# Designing a minibinder for the carboxypeptidase Z FZ domain

The target is the FZ domain of mouse carboxypeptidase Z.

Target sequence: THSATCVDLHLRTCADAAYNHTSFPTPLEHRSWEAVESSPEYMLLGVIHFLLEGQCNPDLRLLGCSVLAPRCEGGHTQRPCRHVCEGLREACQPAFDAIDMAWPYFLDCAQYFAPEEEGCYDP

Starting binder: MSEARRLLREFLYRFFTDDEIREIFRENPEIREFLARDDDDDDDDDEDDRIAARFFSILLRFLQR

Every structure described here, and every gain, loss or lack of change in binding, is a computational estimate rather than a measurement.

## Helices 1 and 4 against the target

Q: What do the binder mutations R14Q, R50S and Q64T do together?

A: They are predicted to impair binding severely, so the starting design remains the incumbent, the best so far. Binder R14 only grazes target E37, S38 and M43, binder R50 grazes target A98 and I99, and binder Q64 rests on target Y105. The mutant cannot be placed reliably, and these modest contacts do not explain why.

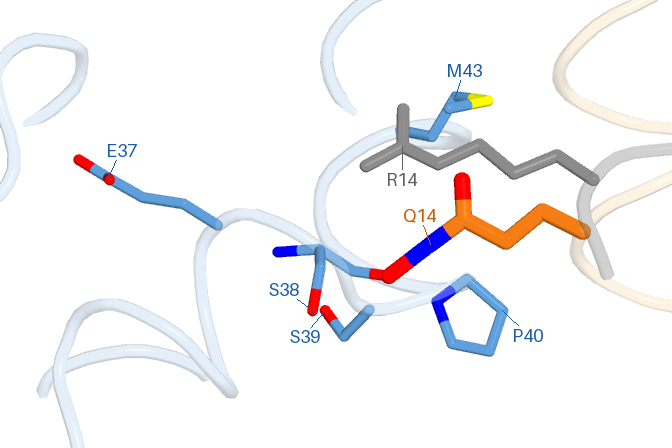
R14Q near target E37, S38 and M43, with the old side chain gray, the new one orange and target residues blue. Here and below, any dashes link polar atoms that lie close in one sampled model; the discussion ignores those that don't recur across predictions.

Q: How does a mutant with F15L, R50V and S57R fare?

A: A large impairment of binding is predicted, with no dependable pose. In the incumbent, F15 on helix 1 covers target S38, S39, P40 and M43, while S57 on helix 4 hydrogen-bonds to the backbone of target A102. Losing the ring or crowding that backbone with arginine could each be costly.

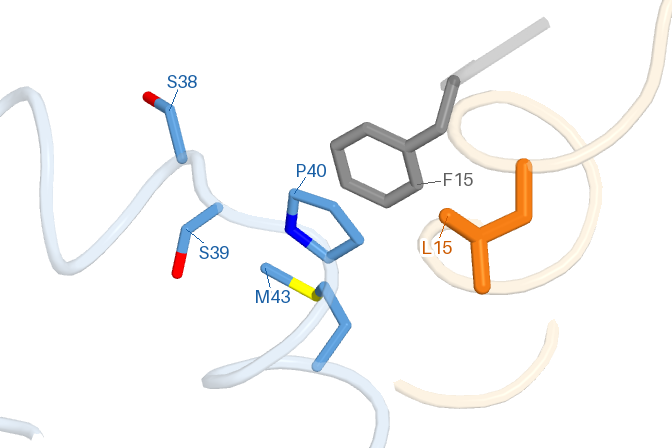
F15L beside target S38, S39, P40 and M43.

Q: What about E3R, F56L and L60Q?

A: Predicted binding is essentially unchanged, and the incumbent stays. Binder position 3 lies against target F50 either way. L56 keeps target L44 and V47 but trades M101 for I48. Q60 retains leucine's contacts with target L44 and Y105, and adds hydrogen bonds to the A102 and Y105 backbone. Elsewhere, binder R54 loses its salt bridge to target D100, so gains and losses may cancel.

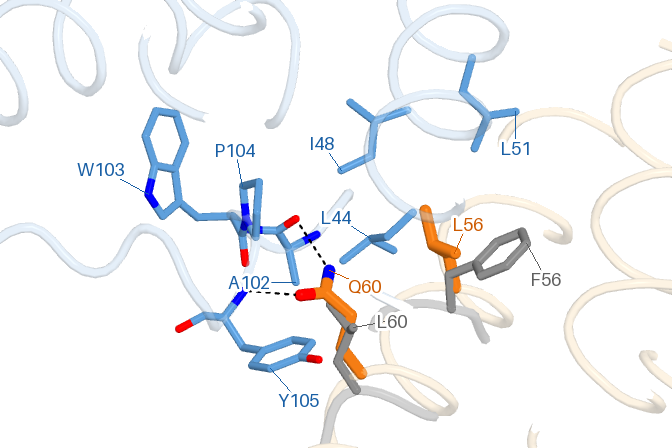
L60Q and F56L with target L44, I48, A102 and Y105.

Q: What follows from R14L, A53K and S57E?

A: These mutations are predicted to impair binding greatly and are discarded. Binder A53 sat against the hydrophobic target residues I99 and M101, whereas K53 reaches target F50 and L51 and forms a salt bridge with target E53. Binder E57 loses the hydrogen bond to target A102. The whole binder shifts, with L14 taking over from F11 on target P40 and M43. Long, charged side chains may simply not fit at 53 and 57 in the original pose.

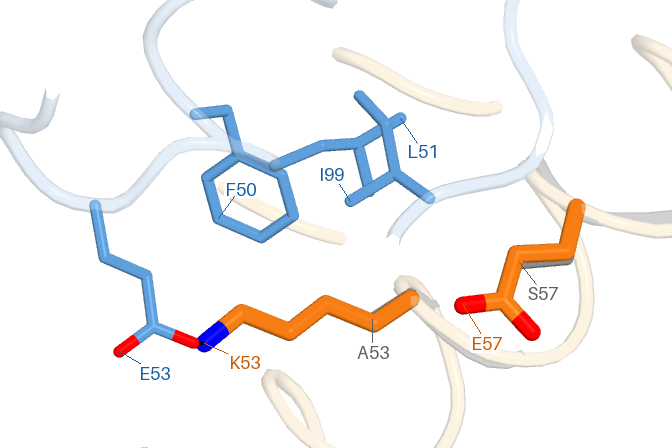
A53K and S57E near target F50, L51, E53 and I99, with the earlier binder overlaid on the mutant's pose.

Q: How does the binder respond to E3M, F15I and S57K?

A: Binding is predicted to be badly impaired, and no trustworthy pose emerges. The incumbent uses these positions to meet target F50, the patch around P40, and A102. As with F15L and S57R, the ring at 15 disappears while 57 becomes long and positive, so the two suspects cannot be separated.

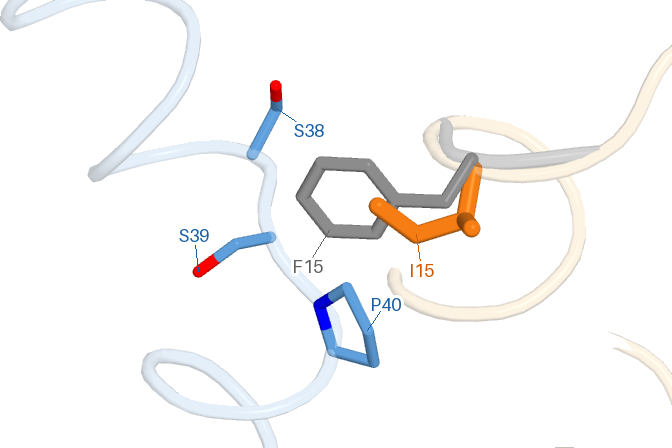
F15I near target S38, S39 and P40, with the earlier binder superimposed on the mutant's pose.

## The target's I99–A102 stretch and F50–L51 patch

Q: What is the effect of A53G with S57T?

A: The pair is predicted to improve binding, and this mutant becomes the incumbent. Binder T57 keeps the hydrogen bond to target A102 and also packs against it, plausibly through its extra methyl group. G53 only skims target I99 and M101, where alanine packed, but binder R54 gains a backbone-to-backbone hydrogen bond with target D100. Glycine may let the helix approach the loop more closely, though neither mutation is tested alone.

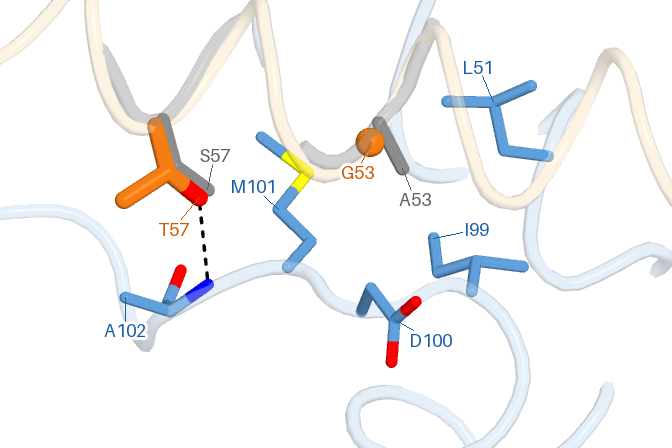
S57T and A53G alongside target I99, D100, M101 and A102.

Q: What happens on adding E3R, D44S and D49I?

A: Predicted binding improves, and all three are carried forward. Binder D49 touched target L51 while holding a negative charge near target E53. Isoleucine removes that charge and spans target L51 and I99, making it the likeliest contributor. Binder R3 still meets target F50, and binder position 44 makes no lasting contact in either form.

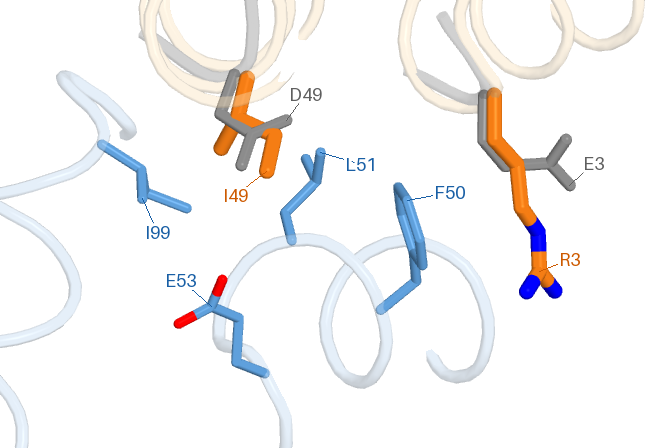
D49I and E3R with target F50, L51, E53 and I99.

## The target's L44–L51 face and D100–Y105 loop

Q: Where do Y13E, F56M and L60Q lead?

A: They are predicted to impair binding and are not kept. Binder F56 spans target L44, V47, L51 and M101, but methionine reaches only V47 and M101. Q60 again bonds to the target backbone at A102 and Y105, while binder position 13 stays off the interface. Reduced hydrophobic coverage may outweigh the new hydrogen bonds.

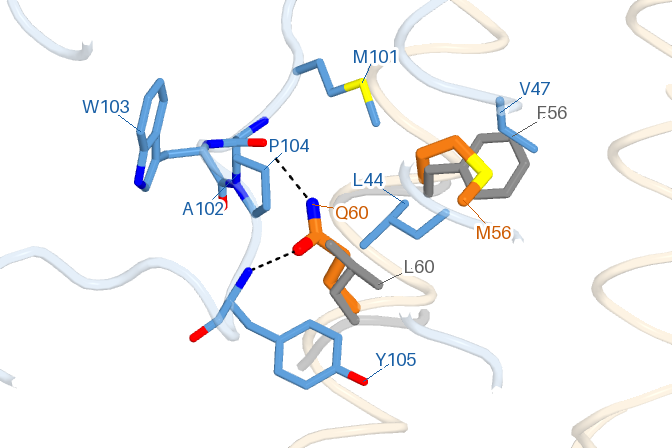
L60Q and F56M among target L44, V47, M101, A102 and Y105.

Q: And if Y13E and L60Q come with L8A?

A: The predicted impairment is slight, and the incumbent stands. Binder Q60 holds on to target L44, P104 and Y105 and adds its backbone hydrogen bonds. Neither binder position 8 nor 13 steadily touches the target, yet binder L7 loses target V47 and binder F56 loses target L51. The cost may therefore be indirect.

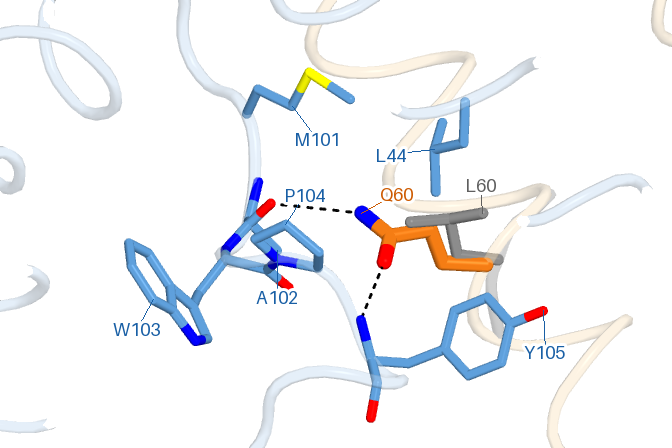
L60Q beside target L44, A102, P104 and Y105.

Q: What comes of F15G, I49D and F56K?

A: This set is predicted to impair binding drastically, leaving no credible pose. It strips the binder's ring from the target's P40 patch, restores an acid near target E53, and puts a charge where binder F56 met target L44, V47, L51 and M101. Any of these losses of hydrophobic packing could be responsible.

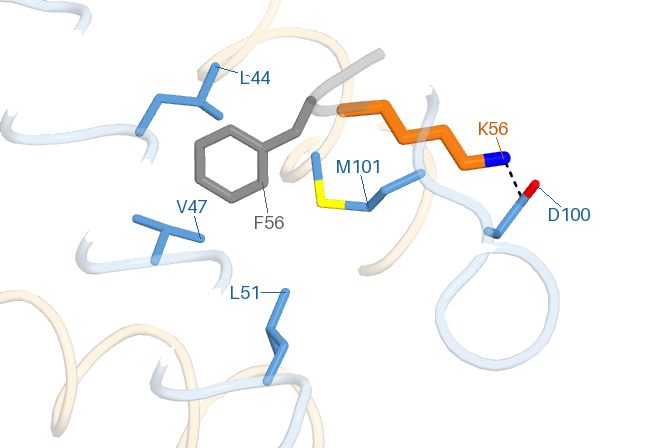
F56K with target L44, V47, L51 and M101.

Q: How do L60Q, F62E and R65Q compare with the incumbent?

A: They are predicted to improve binding slightly, making this mutant the new incumbent. Binder Q60 gives up packing on target L44 and P104, stays against Y105, and bonds to the A102 and Y105 backbone, a natural partner for an amide. Binder positions 62 and 65 have no persistent target contact. Since the same bonds appeared in mutants that fared no better or worse, they alone do not explain the gain.

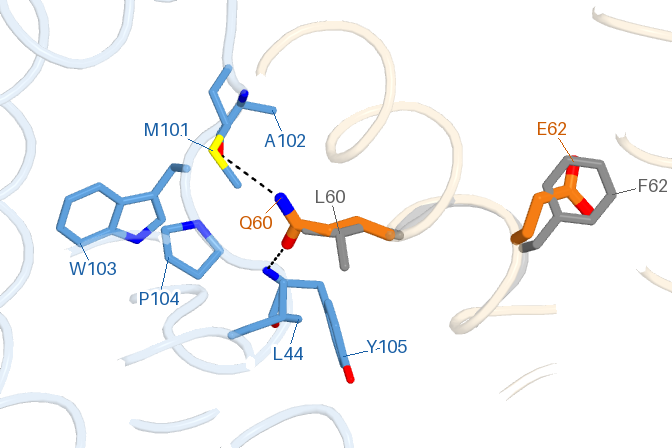
L60Q and F62E, shown with target L44, A102, P104 and Y105.

Q: What do E10D, R37L and T57S bring?

A: Their predicted effect on binding is neutral, and none is adopted. The shorter binder D10 now only brushes target M43, and binder position 37 remains out of steady contact. S57 loses threonine's packing but bonds to the backbone of target D100 as well as A102, perhaps offsetting the lost salt bridge between binder R54 and target D100.

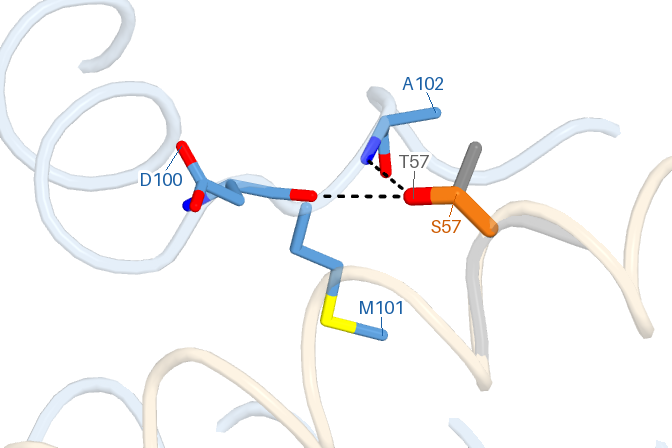
T57S next to target D100, M101 and A102.

Q: What is the result of I51L, F55A and F56L?

A: Impaired binding is predicted, so the incumbent holds. Binder L56 keeps target L44 and M101 but loses V47 and L51, while binder positions 51 and 55 do not steadily engage the target. F56L appeared earlier in a neutral mutant, where it still reached V47, so its cost may depend on the surrounding mutations.

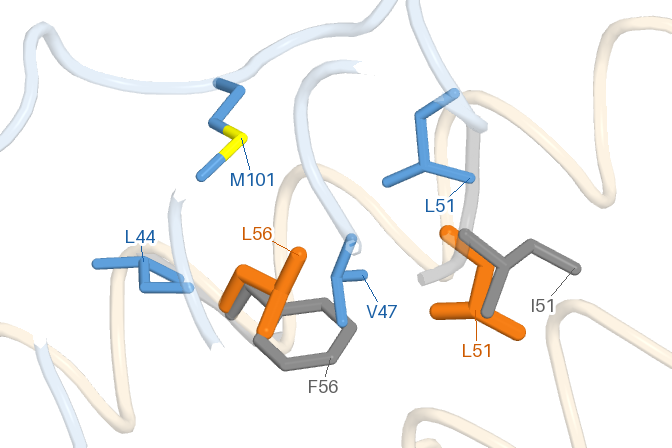
F56L and I51L with target L44, V47, L51 and M101.

Q: How does the combination R3F, R54Y and F56V behave?

A: It is predicted to impair binding and is set aside. Binder F3 still lies on target F50, but Y54 forfeits arginine's salt bridge and backbone hydrogen bond with target D100, and the small V56 reaches only target M101. Both losses plausibly contribute.

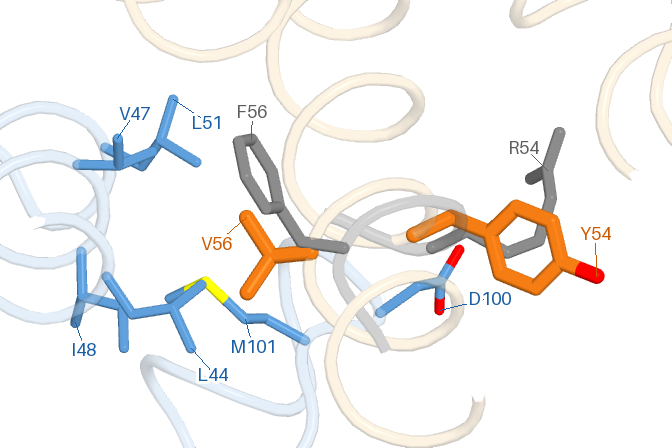
F56V and R54Y with target L44, V47, L51, D100 and M101.

## The whole interface

The best design overall carries E3R, D44S, D49I, A53G, S57T, L60Q, F62E and R65Q, which together are predicted to improve binding greatly over the start.

Final binder: MSRARRLLREFLYRFFTDDEIREIFRENPEIREFLARDDDDDDSDDEDIRIAGRFFTILQRELQQ

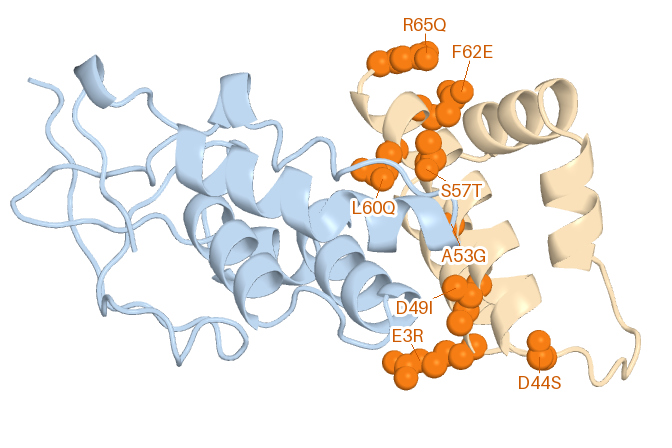
The final complex, with the target pale blue, the binder pale orange and side chains that differ from the start as orange spheres.

The predictions favor broad hydrophobic coverage from two binder helices. On helix 1, L7 meets target V47 and F50, while aromatic F11 and F15 cover target P40 and M43. On helix 4, they favor phenylalanine at 56, spanning target L44, V47, L51 and M101, and a nonpolar residue such as isoleucine at 49.

Along the target's D100–Y105 loop, they favor a close fit with polar contacts: a tiny residue at binder position 53, arginine at 54 for target D100, and threonine or serine at 57 for the backbone of target A102. Glutamine at 60 can bond to the same loop, although its benefit is uncertain.

Judging from mutants that all combine several changes, the predictions argue against removing the ring at binder position 15, shrinking or charging 56, placing an acid at 49, and putting long, charged side chains at 53 or 57.